Q: What surface of the target does the binder cover?

A: The target is the biotin carboxyl carrier protein of acetyl-CoA carboxylase from Verrucomicrobiota. The binder, a minibinder of three helices and a strand, covers a hairpin near the start of the target's chain and a patch of strands and loops farther along. All structures and changes in binding described here are a computational model's assessment of predicted interfaces, not measurements.

Q: The target sequence is MKKNGLSVFEIEKEGFRLKIQRAVPDQTTASAPPAAPSSPKAAAIAAEPTRTPREAAETKPLLKDIVSPMVGTFYRAGSPEAGPFVDVGKTVNEDSVVCIIEAMKVMNEIKAETNGVIAEVVAENGKPVQFGQVLFRVR

The starting binder is SSSKDERLDKLAKILKKQLKKQGFEYLTDFLEAVVEALKEDPDVEVEVDGDDPEAVRFFKKLVAQLKAVAKN

Predicted starting complex, target first:
């Protein structure tokens, strides 16, 4: 059996201290459980009409996704008065900026990292996005 | 498994730029240590302290994003 590294790692530099350790198997802080209200909520009728399901007869598996690398707020432009970086039909390359993800009050330019033409803008401007959430599709 | 490592590296690159923009470039080494630890074990506990409470608060948020990626 090989032992690699420590169960605790500490680094201190310039007045900043970091300690990393394995997860404790038992809690050392008591977390109050939330109150458990009784209530299955019986959903009333959600009448959703059956629409024409559409198999895409020409869908090719060549579409590429541009996904969010982080949690934040999606913006299509660098400022409220600017036009969007890209829209459907725009050609992009690997270094093309396609959107902003704002996190922790910092605007992060997201590059396409692929070549092609924007086929769809999937995320909504001004809405939160999660890690791995599709932002654009590229043909 | 190497997919997680790639995702962590991509996020780390973004977060390094955030550190530089906020004037916390000296925290880059700390960020790398967290990334490497999460590659080995996504369940590690990370404790942060320091003389600059804004740097501490900012770095804790970065760690939270890294942990979210490591667990997915």
């Amino acid at each position: 059996m090989k032992k690699n590294g420590l169960s605790v790692f500490e680094i201190e530099k310039e007045g900043f201290r970091l300690k990393i350790q394995r997860a404790v198997p038992d809690q050392t802080t008591a977390s109050a459980p939330p109150a458990a209200p009784s209530s299955p909520k019986a959903a009333a009728i959600a009448a959703e009409p059956t629409r024409t399901p559409r198999e895409a007869a020409e869908t090719k598996p060549l579409l590429k996704d541009i996904v969010s690398p982080m949690v934040g707020t999606f913006y299509r432009a660098g400022s409220p008065e600017a036009g969007p970086f890209v829209d459907v039909g725009k050609t992009v390359n690997e270094d093309s900026v396609v959107c902003i993800i704002e996190a922790m009050k910092v605007m992060n330019e997201i590059k396409a990292e692929t070549n092609g033409v924007i086929a769809e803008v999937v995320a909504e401007n001004g809405k939160p996005v999660q890690f791995g959430q599709v932002l654009f599709r590229v043909r | 498994s190497s997919s997680k490592d790639e995702r962590l590296d991509k996020l780390a690159k973004i977060l390094k730029k955030q550190l530089k923009k906020q004037g916390f470039e000296y925290l880059t080494d700390f960020l790398e240590a967290v990334v490497e630890a999460l590659k080995e074990d996504p369940d590690v506990e990370v404790e942060v302290d320091g003389d600059d409470p804004e740097a501490v608060r900012f770095f804790k948020k970065l760690v939270a994003q890294l942990k979210a990626v490591a667990k997915n």

What happens with E to V at position 45 and D to E at position 51 of the binder?

A: E45, on the binder's strand, hydrogen-bonds to target Q21 and touches A23; loop residue D51 pairs with target G15. This design ties with the start in silico, so the start remains the current lead. V45 loses one hydrogen bond, but both positions keep their backbone pairing, which probably matters more than these side chains.

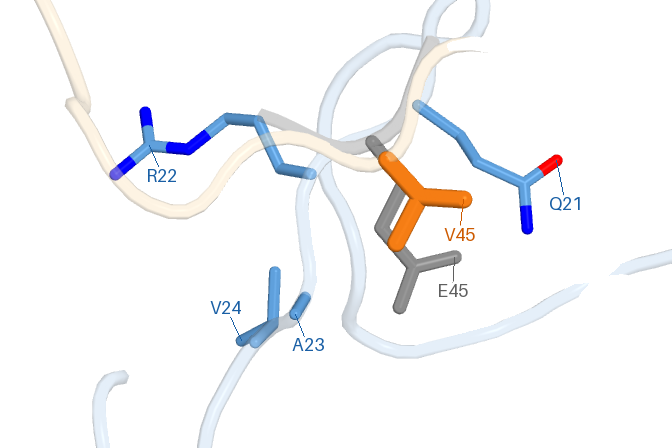
E to V at position 45 near target Q21, R22 and A23, with the old side chain gray, the new one orange and target residues blue. Dashes in these pictures mark polar contacts in a single prediction; a bond that most other predictions lack is treated as absent in the text.

Q: What about Y to F at position 26 with V to R at position 44?

A: Y26, in the second helix, rests on target E14, and loop residue V44 on target I20 and Q21. Predicted performance is about unchanged, and neither substitution is kept. F26 only grazes E14 and F16, while R44 still meets I20, perhaps through its hydrocarbon stem.

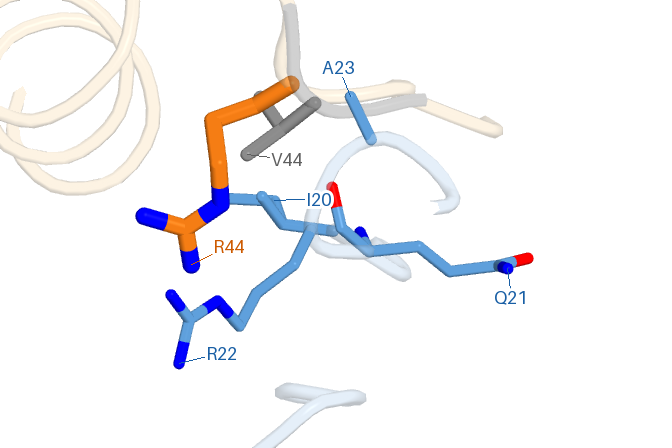
V to R at position 44, beside target I20, Q21 and R22.

Q: And D to E at position 49 with V to F at position 69?

A: D49 makes a backbone hydrogen bond and a salt bridge with target R17, while V69, in the third helix, contacts target F131. The pair underperforms in silico and is dropped. No reliable binding arrangement emerges. Since glutamate preserves the charge, the bulky ring is the likelier culprit, though neither substitution is isolated.

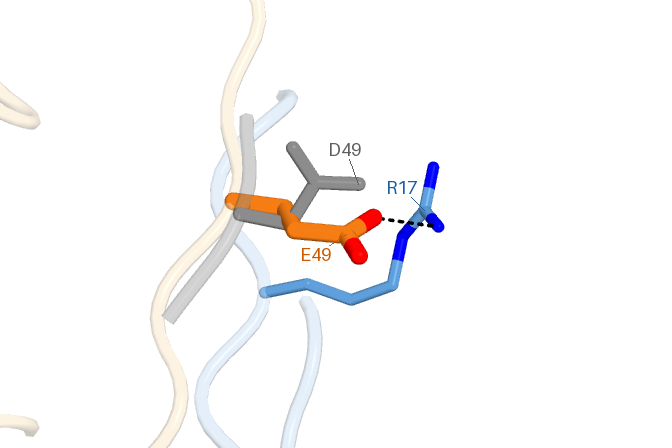
D to E at position 49, with target R17.

Q: How do L to Q at position 11 and L to S at position 15 fare?

A: Both leucines are in the first helix, L11 brushing target P69 and M70, and L15 brushing M70 and M104. The current lead outperforms this design in silico. Its placement is uncertain; polar side chains may suit this greasy patch poorly or weaken the binder's own core.

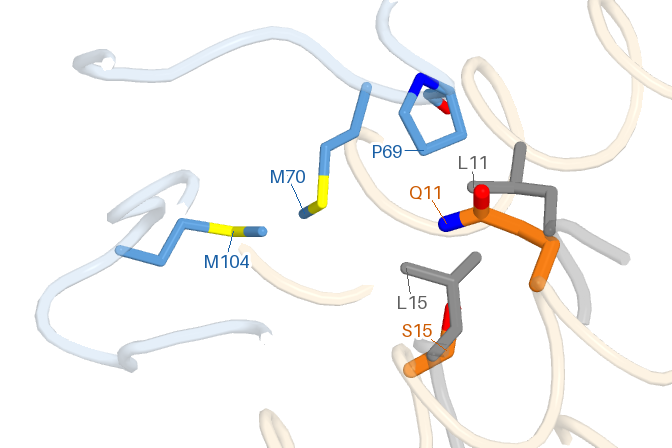
L to Q at position 11 and L to S at position 15, near target P69, M70 and M104.

Q: What comes of K to R at position 10 with D to N at position 49?

A: K10, in the first helix, touches target P69 and forms a salt bridge with E113; D49 has its bridge to target R17. The result is level in silico, leaving the current lead in place. R10 keeps its bridge and also lies against E113, whereas N49 retains only backbone pairing, and binder Y26 leaves target E14. The R17 bridge may be dispensable, or a gain may offset its loss.

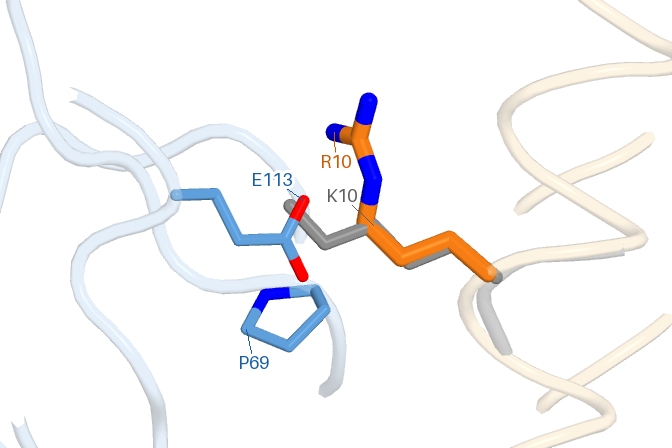
K to R at position 10, with target P69 and E113.

Q: How about G to R at position 50 and D to N at position 51?

A: G50, on the strand, lightly touches target G15, F16 and R17, and D51 pairs with G15. This combination underperforms in silico, with no dependable placement on the target. Glycine may permit a backbone shape that arginine resists, though the charge lost at position 51 could also contribute.

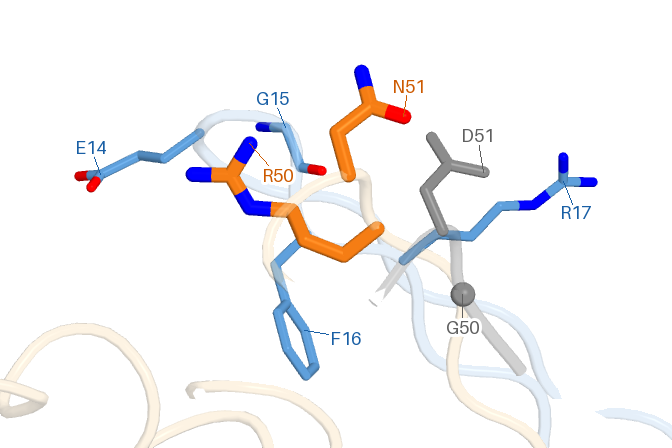
G to R at position 50 and D to N at position 51, beside target G15, F16 and R17.

Q: What about R to L at position 7 and D to L at position 41?

A: R7, in the first helix, lies on target F131, and loop residue D41 skims target R22. In silico, the design underperforms and is set aside. Its interface is too uncertain to show why, although leucine gives up any charge attraction to R22.

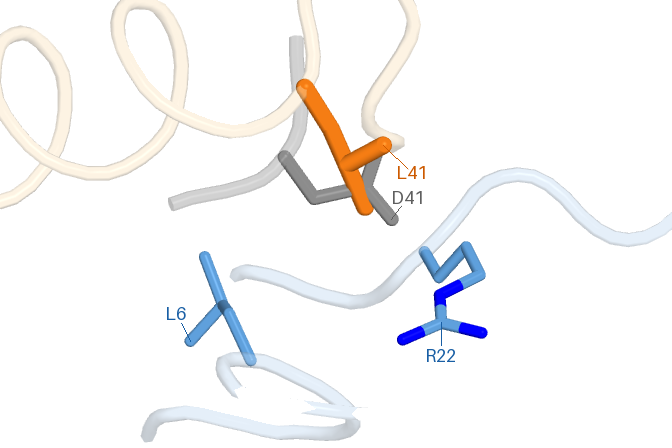
D to L at position 41, near target L6 and R22.

Q: And F to N at position 58 with V to Y at position 69?

A: These third-helix residues contact target M104 and F131, respectively. Again the current lead outperforms the variant in silico, and no trustworthy complex is predicted. Asparagine may cover the methionine poorly, and tyrosine may crowd F131; either could be responsible.

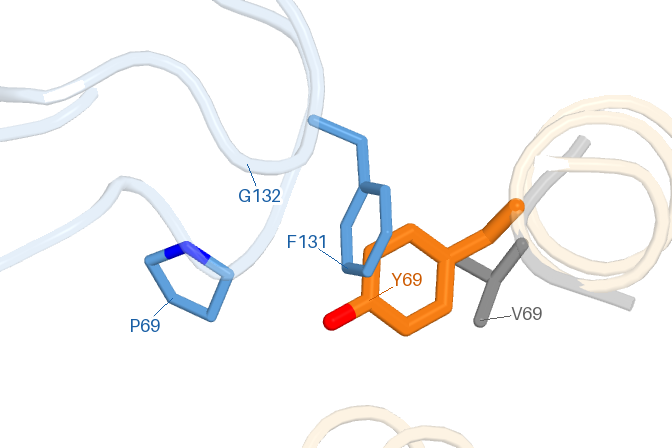
V to Y at position 69, overlaid on the earlier design's pose, near target P69 and F131.

Q: What follows from Y to W at position 26 and D to E at position 41?

A: Y26 sits against target E14, and D41 only just reaches target R22. The design holds even in silico and is not adopted. W26 shifts to target F16, and the longer E41 rests on R22. Position 26 seems tolerant of different aromatic rings.

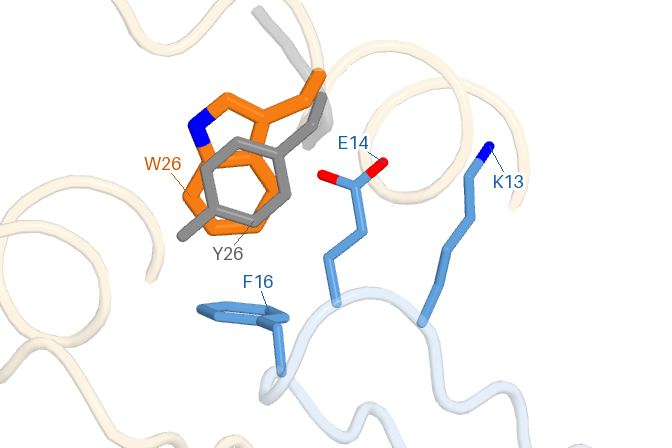
Y to W at position 26, with target K13, E14 and F16.

Q: How does F to V at position 30 do alongside G to E at position 50?

A: F30, in the second helix, spans target I11, K13, F16 and L18, while G50 skirts the hairpin's turn. The pair underperforms in silico, and its position on the target is unresolved. Valine probably cannot fill the ring's space, but replacing the glycine is a competing explanation.

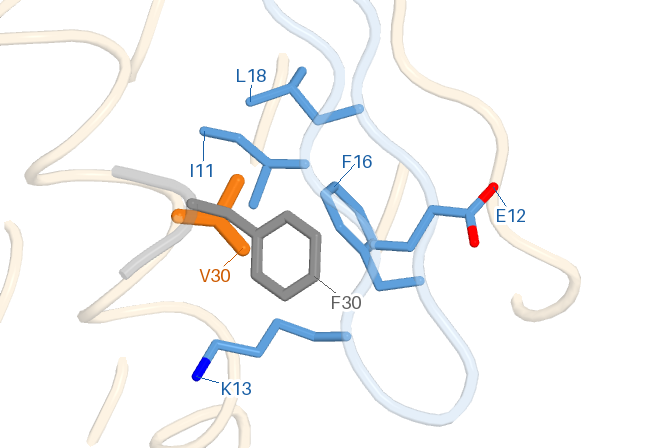
F to V at position 30, facing target I11, K13, F16 and L18.

Q: What about R to A at position 7 with K to R at position 10?

A: R7 touches target F131, and K10 meets target P69 and E113. This design outperforms the start in silico and becomes the current lead. A7 still contacts F131, and R10 adds packing against E113 to its salt bridge, while binder Y26 leaves E14. Arginine's broad charged tip plausibly suits the glutamate, and alanine favors a helix. However, R10 brings no net gain when paired with N49, so the credit cannot be assigned.

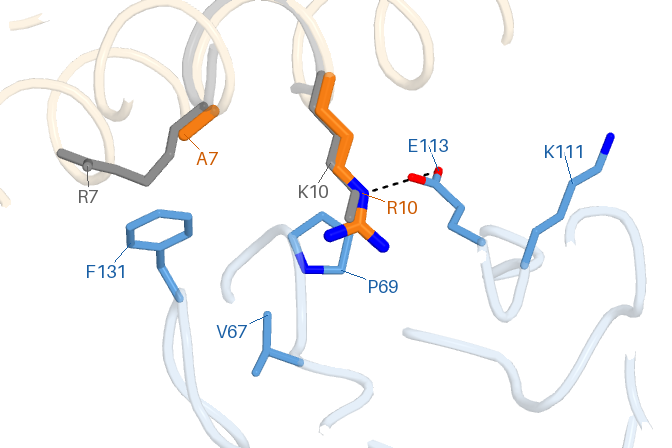
R to A at position 7 and K to R at position 10, near target P69, E113 and F131.

Q: And R to N at position 10 with Q to I at position 65?

A: R10 bridges to target E113. Q65, in the third helix, touches target M70 and V71 and hydrogen-bonds to the V71 backbone. These substitutions underperform in silico and are discarded. The predicted arrangement is unreliable, perhaps because asparagine cannot make the salt bridge and isoleucine's side chain cannot make the hydrogen bond.

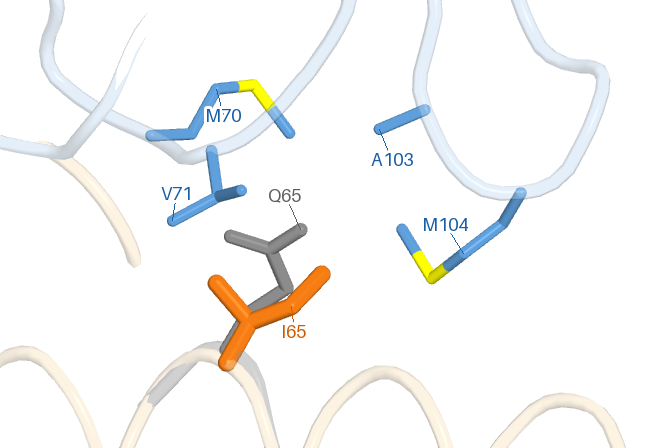
Q to I at position 65, overlaid on the earlier design's pose, near target M70 and V71.

Q: What do L to G at position 27 and A to L at position 37 do?

A: Both lie in the second helix, L27 against target F16 and A37 against target I20. The design underperforms the current lead in silico. G27 hardly reaches F16, while L37 stays on I20. Nearby binder residues gain contacts, but binder E45 loses a hydrogen bond to Q21. Glycine may leave a gap and loosen the helix, or leucine may shift the fit.

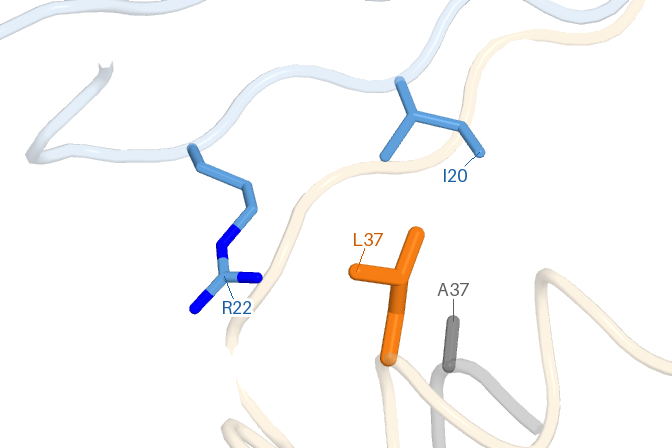
A to L at position 37, with target I20 and R22.

Q: How about Q to M at position 18 and K to E at position 61?

A: Q18, in the first helix, touches target V106 and hydrogen-bonds to N108; K61, in the third, rests on target M104. By a wide margin, this design outperforms the current lead in silico and replaces it. M18 gives up the hydrogen bond but reaches target M70, A103, M104, V106 and N108. A flexible, nonpolar side chain plausibly suits that largely hydrophobic patch. E61 stays on M104, and its reversed charge may also contribute.

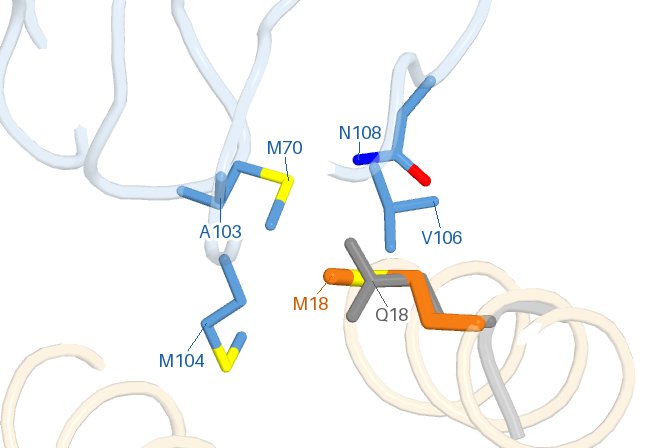
Q to M at position 18, among target M70, A103, M104, V106 and N108.

Q: What about S to Y at position 3 with A to I at position 68?

A: S3, in the first helix, has no lasting target contact, and A68, in the third, grazes target F131. The pair outperforms the current lead in silico, so both carry forward. I68 now reaches target V71, although binder I14 loses contact with M70. Y3 still makes no consistent contact, so the added nonpolar packing at position 68 is the likelier, though unproven, explanation.

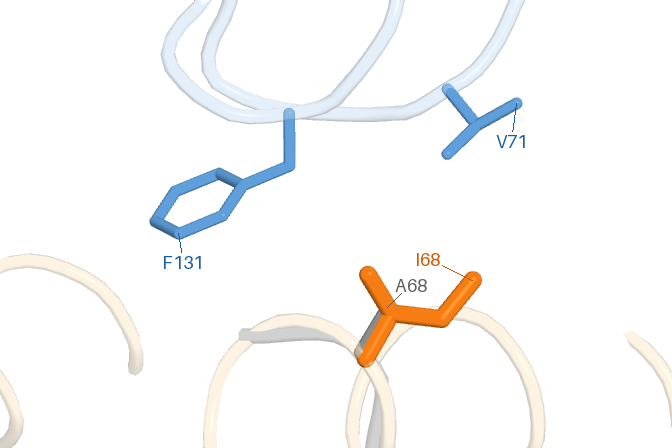
A to I at position 68, with target V71 and F131.

Q: And V to A at position 46 with D to Q at position 49?

A: On the strand, V46 lightly touches target L18, K19 and I20, and D49 now holds target R17 only through the backbone. Performance in silico is much the same, so the current lead stays. A46 and Q49 preserve those contacts, while binder E47 loses its packing on K19. Backbone pairing again appears to matter most here.

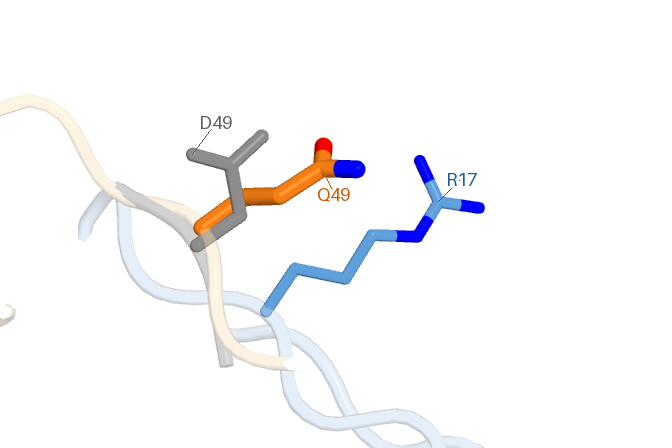
D to Q at position 49, beside target R17.

Q: What happens with A to W at position 33 and V to F at position 69?

A: A33, in the second helix, grazes target F9, I11, L18 and I20, and V69 contacts target F131. This design underperforms heavily in silico and is not kept. W33 lies on F9 and I11, and F69 on F131. Despite some added contacts elsewhere, binder A7 leaves F131, and binder R10 loses both P69 and a hydrogen bond to the K111 backbone. The larger rings may displace the first helix. Every design with an aromatic at position 69 underperforms, though always with a second substitution.

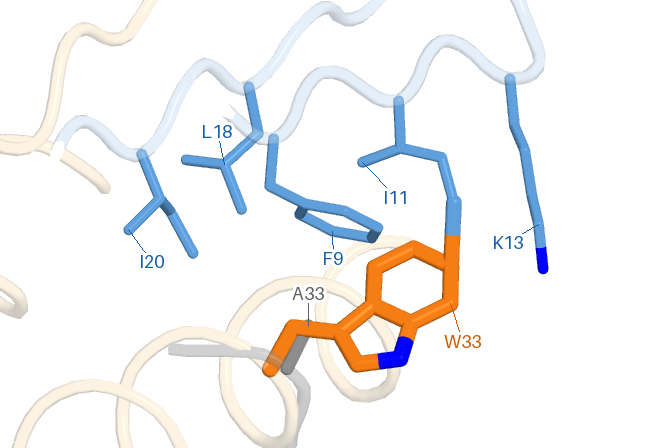
A to W at position 33, near target F9, I11, L18 and I20.

Q: Which design is best overall?

A: The one carrying Y3, A7, R10, M18, E61 and I68, which far outperforms the start in silico and has a confidently predicted interface. Its sequence is SSYKDEALDRLAKILKKMLKKQGFEYLTDFLEAVVEALKEDPDVEVEVDGDDPEAVRFFKELVAQLKIVAKN

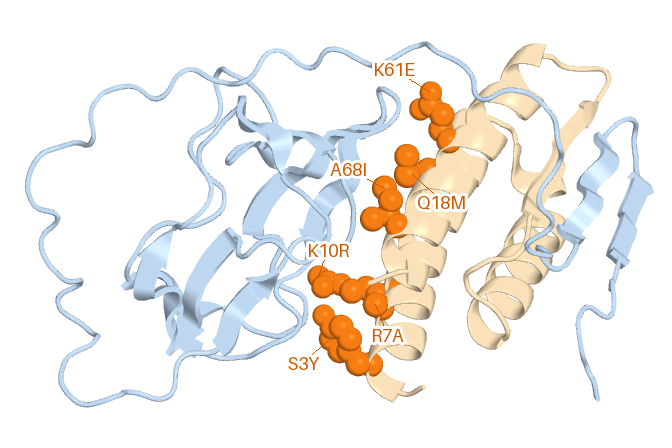
The final complex, with the target pale blue, the binder pale orange and side chains differing from the start as orange spheres.

Q: What does this target want from a binder?

A: The predictions favor nonpolar coverage of two surfaces. Binder M18, F58 and L62 gather around target M104, with I68 on V71 and V69 on F131. On the hairpin, binder L27, F30, V34 and A37 cover target F16, L18 and I20. Favored polar partners are arginine at position 10 for target E113 and glutamine at 65 for the V71 backbone. Positions 45, 47, 49 and 51 pair with the target's backbone, and 45, 49 and 51 accept some side-chain variety.

With the caveat that every substitution comes paired with another, the predictions argue against large rings at positions 33 and 69, polar residues at 11, 15 and 58, smaller ones at 27 and 30, and replacing the glycine at 50.